Engineer: The target is a probable Brix domain-containing ribosomal biogenesis protein from Thermoprotei: MVKKKIIVTTSHRPSPRTRTFVKELSSVLPFSVKINRGKKTLTDLLIDALTINANRLIVVHERKGNPSALKVYVVEGKKLKEYVTFNLAGVALWRELTNVSKVYNPESIAVEFHEEELAVLVEKITFSFNAKILYDENLKREFDVIVSLKPRNKTVLLLFINPSINKIVGPILKIKEVKGNNI

The starting nanobody, numbered sequentially like the target, is: QVQLQESGGGLVQAGGSLRLSCAASGRTFSDYDMGWFRQAPGKEREFVATVLSDDGITVYADFVKGRFTLSRDNAKNMVYLQMNSLKPEDTAVYYCGAQHIDNLGYREEDFDYWGQGTQVTVSS

Predicted starting complex, target first:
């Protein structure tokens, strides 16, 4: 079965920090392709998606030079459909962390599900990343990457974990809000 | 409200080490990510490092990674910045800052509370 790809790109004129974040994010998403935004329109990105057989487009937006949102589109026929926006309080880059590891060409990703309060967020992340929901913690080592969600007061911390060694393998995202439509 | 007091600054020769401390009092220490910034004369206050409340995850600016180690002691409400391999360009006033755990930013305006600062001077 041919796996569907994910395009990861930026808004126009991204800061160096946003470019680094996109590189780090794409490194932990199976079958993802980083594309430089340049002067490409959404129509141009749709053409790219159809050409490489991508079913998701993730556009990283920024505010004051920092990643501030992930806007996710679904490729449906010959159209892009807005699916969800994850508004971010901020990110920590993998390069800024210690006691981390790196994953190379991951082929599988799952999102941990432990708390009913997070069910909608888990659903949106899972669909956006072409991931599976991990219901049984005993199965987590069957995946190359685990998305771990840590609720805080009004935000949720999102981590990418290599379950075999229990180390962070990607950027950290702090999610403050999720806005989106049903598909 | 959180009150912050730095200590441990001083004069040191290049290649040397210092350990800065930050004592926090007031509201629950665990509700804050704790960080250090520095300000050299004529320059803006710049991010050095932050330690998140969750599991002690530590974020470093590129210019100090590998040389500085940030830690926190929740039992004592203390934050420590171990600075090794100091260079003359590390000379600055170092400020302890507190950022609510619902934020994650690296600019001065992203932090809610500040200490008075402690001077670090590195001679060549």

Analyst: Every structure and outcome here is computed, and none is measured.

Engineer: Take T58E, in the binder's CDR2, where threonine grazes target E96, L97 and T98. Is the variant predicted to hold on as well as the starting design?

Analyst: Yes, and even better, so it becomes the best design so far. Glutamate grazes the same residues, leaving the gain unexplained.

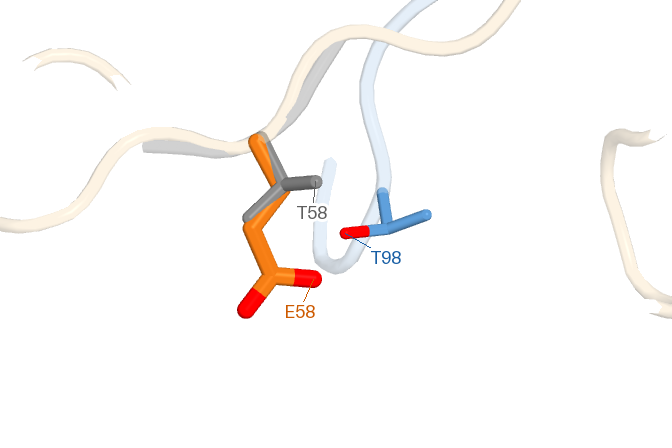
T58E beside target T98, with the old side chain gray, the new one orange and target residues blue. These views use one predicted model apiece and draw its polar contacts as dashes; some don't hold up in repeat predictions, and the text doesn't count them.

Engineer: In CDR3, L104 rests against target G90, V91 and K174. Is L104V a stronger or weaker binder than the best design so far?

Analyst: A much weaker one in prediction, with no reliable placement on the target. Valine is shorter and branches nearer the backbone, so it probably cannot fill leucine's space against these strands.

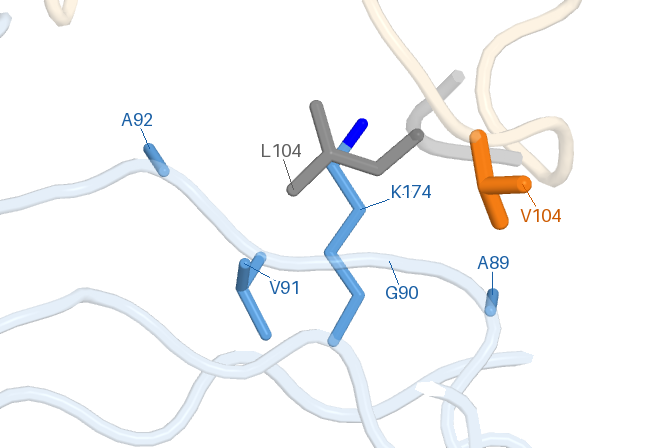
L104V with target G90, V91 and K174.

Engineer: D55G replaces a CDR2 aspartate that forms a salt bridge with target K150. Up, down or flat for predicted binding?

Analyst: Down. Glycine makes no lasting contact, and losing the charge pair is the likely cost.

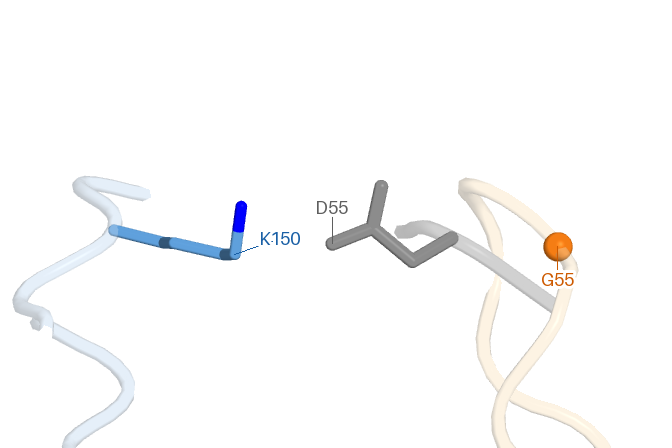
D55G with target K150.

Engineer: CDR3's Y106 lies against target R17 and V91, hydrogen bonding to the V91 backbone. Is binding gained or reduced with Y106D?

Analyst: Sharply reduced, the predictions say. Aspartate pairs with R17 but sits near the target's negative E96. That repulsion and the missing ring probably outweigh the new salt bridge.

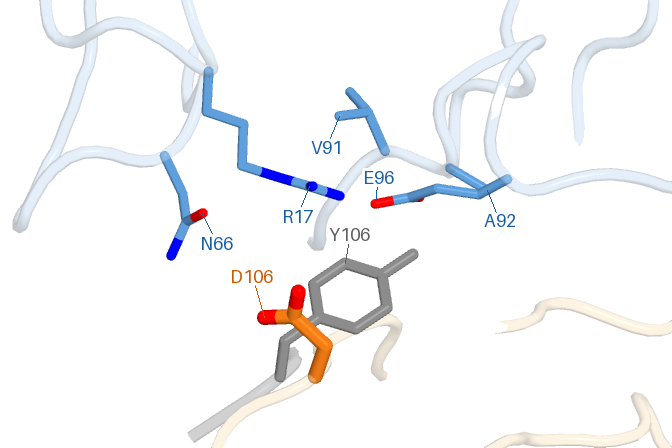
Y106D with target R17, V91 and E96.

Engineer: Also in CDR3, I101 touches target N153 and hydrogen bonds through its backbone to K174, while R107 presses against the target's similarly charged K64. True or false: I101V+R107G would favor binding.

Analyst: True, as modelled, and both mutations carry forward. V101 keeps the backbone bond, and G107 has no steady contact. Relieving the repulsion may help, but neither mutation is tried alone.

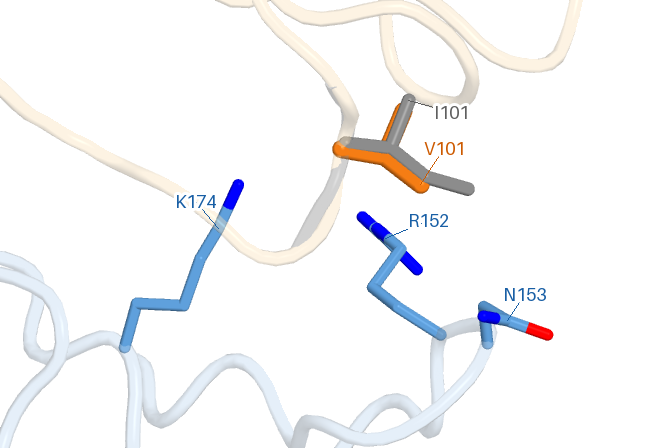
I101V with target R152, N153 and K174.

Engineer: The backbone of CDR3's N103 also hydrogen bonds to target K174. Does N103P hold on as well as the best design so far?

Analyst: No, it is predicted to hold less well. Proline only brushes target A89 and K174. It restricts the backbone and lacks an amide hydrogen, either of which could explain the lost bond. New contacts elsewhere, including a backbone bond from binder L104 to A89, apparently don't compensate.

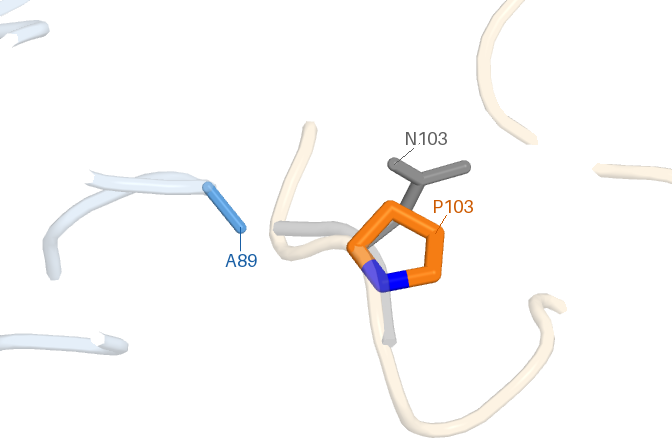
N103P with target A89.

Engineer: In CDR2, L52 leans on target L157, and V59 on A92 and E96. Is L52Q+V59P stronger or weaker?

Analyst: Far weaker by prediction, with no dependable pose. Glutamine makes a hydrophobic contact polar, and proline may distort the backbone beside binder Y60, which hydrogen bonds to target E96. Either could be responsible.

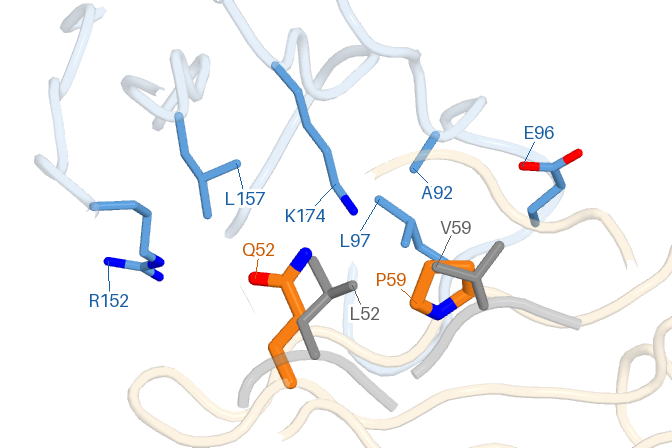
L52Q+V59P with target A92, E96 and L157.

Engineer: CDR3's E109 just skims target K64. Up, down or flat with E109D?

Analyst: Essentially flat in the predictions, so E109 stays. The shorter aspartate makes no persistent contact, suggesting the original one matters little.

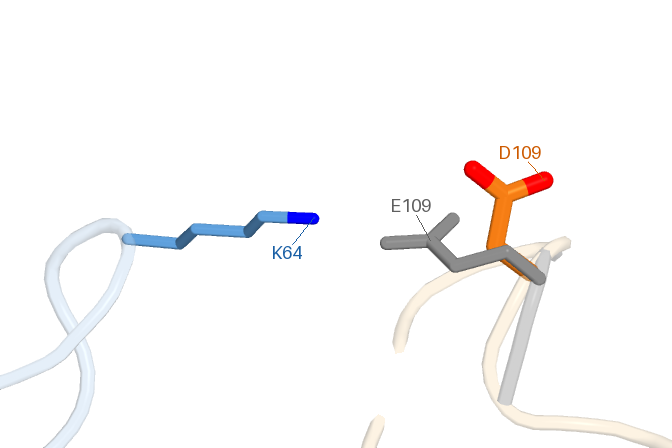
E109D with target K64.

Engineer: Binder D55 now pairs with both K150 and R152 on the target, and nearby I57 sits against target I172. Is binding gained or reduced with D55T+I57L?

Analyst: Predicted binding is greatly reduced, and the pose is uncertain. Losing the negative charge would fit the D55G result, though leucine's different shape may contribute.

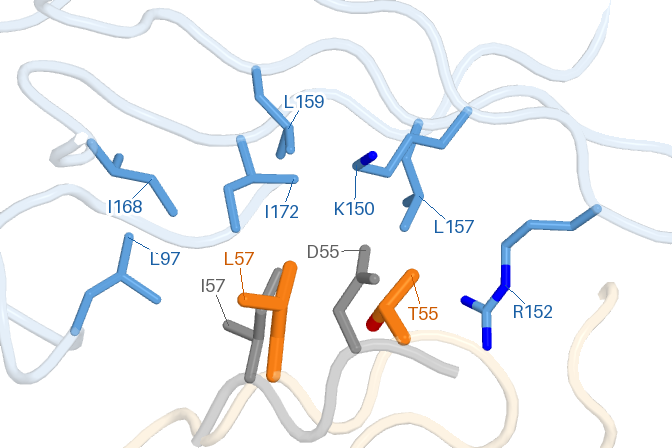
D55T+I57L with target K150, R152 and I172.

Engineer: Binder E58 grazes target E96 through T98. CDR3's D102 nestles against target N153, K154 and T155, hydrogen bonding to side chains and backbone. True or false: E58M+D102T would favor binding.

Analyst: False; it is expected to disfavor binding heavily. M58 remains marginal, T102 makes only glancing contacts, and binder D54 loses its salt bridge to target R152. I suspect the lost hydrogen bonds at 102, although this pair cannot establish that.

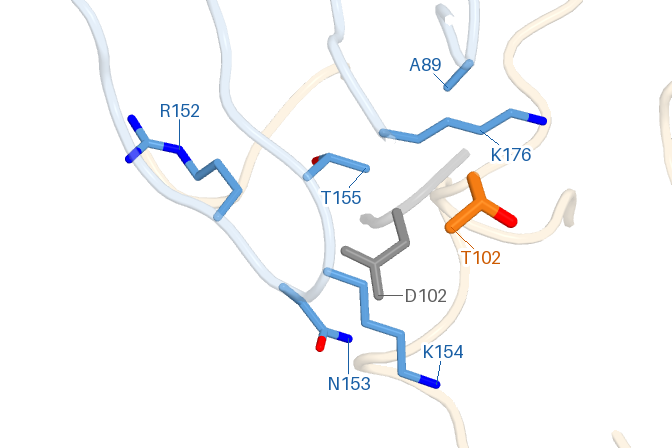
D102T with target N153, K154 and T155.

Engineer: D55W puts tryptophan in place of the aspartate bridging target K150 and R152. Does it hold on as well?

Analyst: No, far less well in the model. The ring contacts K150, R152 and target L157, but both of the aspartate's salt bridges go, as does a bond from binder D102 to target T155. Bulk seems a poor substitute for charge here.

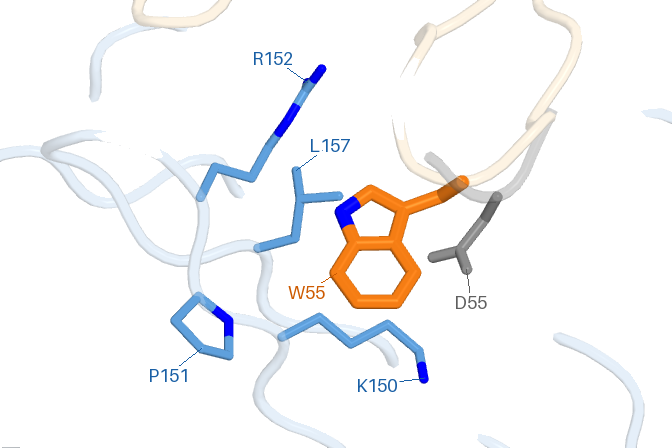
D55W with target K150, R152 and L157.

Engineer: In CDR2, S53 has no regular target contact, while D54 lies against target R152 in a salt bridge. Is S53W+D54K stronger or weaker?

Analyst: Stronger, as predicted, making it the best design so far. W53 has no regular contact either, and K54 lies against R152 despite their like charges. Binder I57 gains target L159 and I168, and V59 trades E96 for L97, while D102 and Y106 each lose a hydrogen bond. Better hydrophobic packing may explain the gain, but neither mutation can be credited separately.

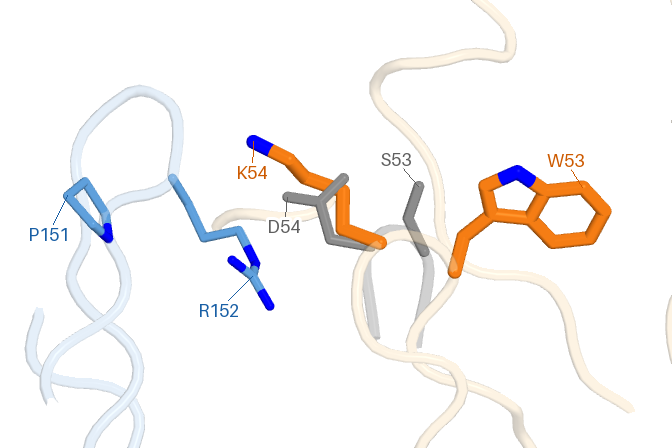
S53W+D54K with target P151 and R152.

Engineer: Next is K54E+D102I. Binder K54 rests beside target R152, and D102 hydrogen bonds along the N153 to T155 loop. Up, down or flat?

Analyst: Steeply down, by prediction. E54 forms a salt bridge with R152, but I102 retains only a nonpolar contact with T155, and the recent hydrophobic contacts of binder I57 and V59 disappear. Both variants replacing D102 fare badly, which suggests it matters, though each has a second mutation.

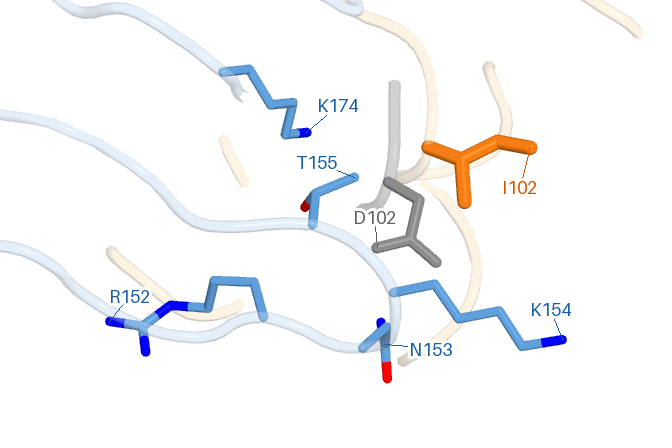
D102I with target N153, K154 and T155.

Engineer: Binder Y106 now lies against target R17 and E96 and hydrogen bonds to both. Is binding gained or reduced with Y106A?

Analyst: Reduced, in the predictions. Alanine keeps no stable contact, and binder V59 loses target L97. Together with Y106D, this suggests tyrosine's ring and hydroxyl suit the site.

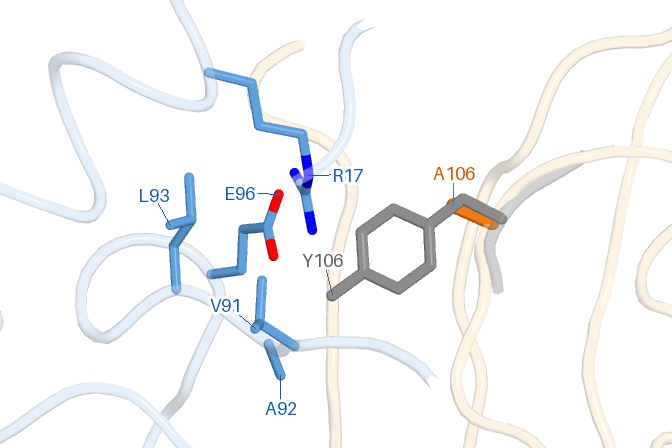
Y106A with target R17 and E96.

Engineer: Binder L52 contacts target L157, and L104 covers G90, V91 and K174. True or false: L52G+L104I would favor binding.

Analyst: False; predicted binding falls a long way, and no convincing pose emerges. Glycine removes a hydrophobic side chain, while isoleucine branches near the backbone as valine does. That fits the L104V result, but the two effects cannot be separated.

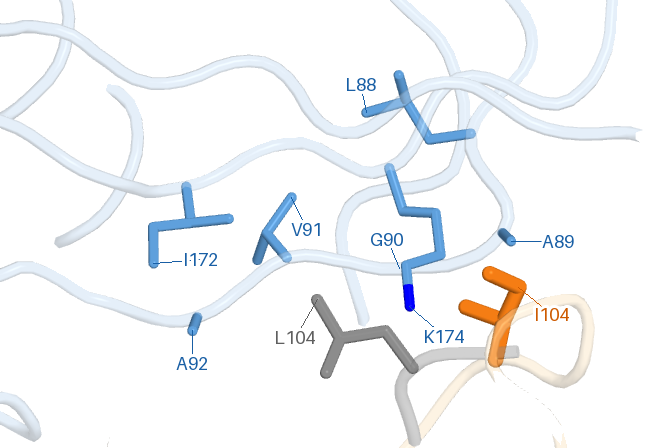
L104I with target G90, V91 and K174, the variant overlaid on the earlier design's pose.

Engineer: Which design comes out best overall?

Analyst: The one carrying S53W+D54K+T58E+I101V+R107G. It is predicted to bind far better than the start, with a confidently modelled interface: QVQLQESGGGLVQAGGSLRLSCAASGRTFSDYDMGWFRQAPGKEREFVATVLWKDGIEVYADFVKGRFTLSRDNAKNMVYLQMNSLKPEDTAVYYCGAQHVDNLGYGEEDFDYWGQGTQVTVSS

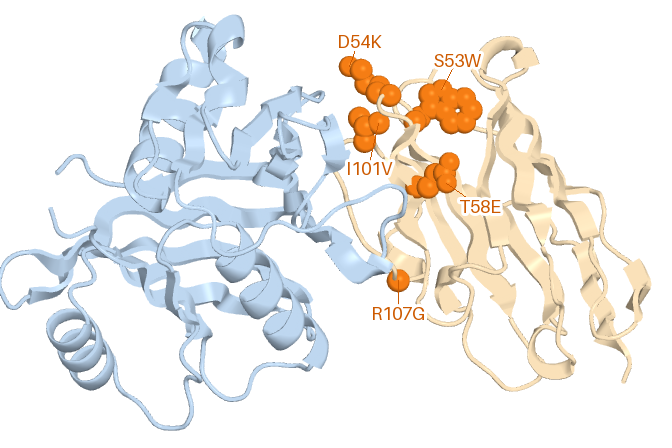
The final complex, with the target pale blue, the binder pale orange and side chains that differ from the start as orange spheres.

Engineer: What does this target want from a binder?

Analyst: The predictions favor aspartate at binder position 55, facing target K150 and R152, leucine at 104 against G90, V91 and K174, and tyrosine at 106 by R17 and E96. They also favor keeping N103 and its backbone bond to K174. With less certainty, since only paired mutations address them, they favor aspartate at 102 for the N153 to T155 loop and hydrophobic L52, I57 and V59 for the surface including target L157, I172 and A92. Framework residues Y60, D62 and K65 bond to target R95 through L97 in the model, but are never varied.

The predictions discourage proline at 103, shorter or early-branching side chains at 104, removing the charge at 55 or the ring at 106, and possibly a positive charge at 107 beside target K64. A new salt bridge is not enough if existing packing and hydrogen bonds are lost along the way.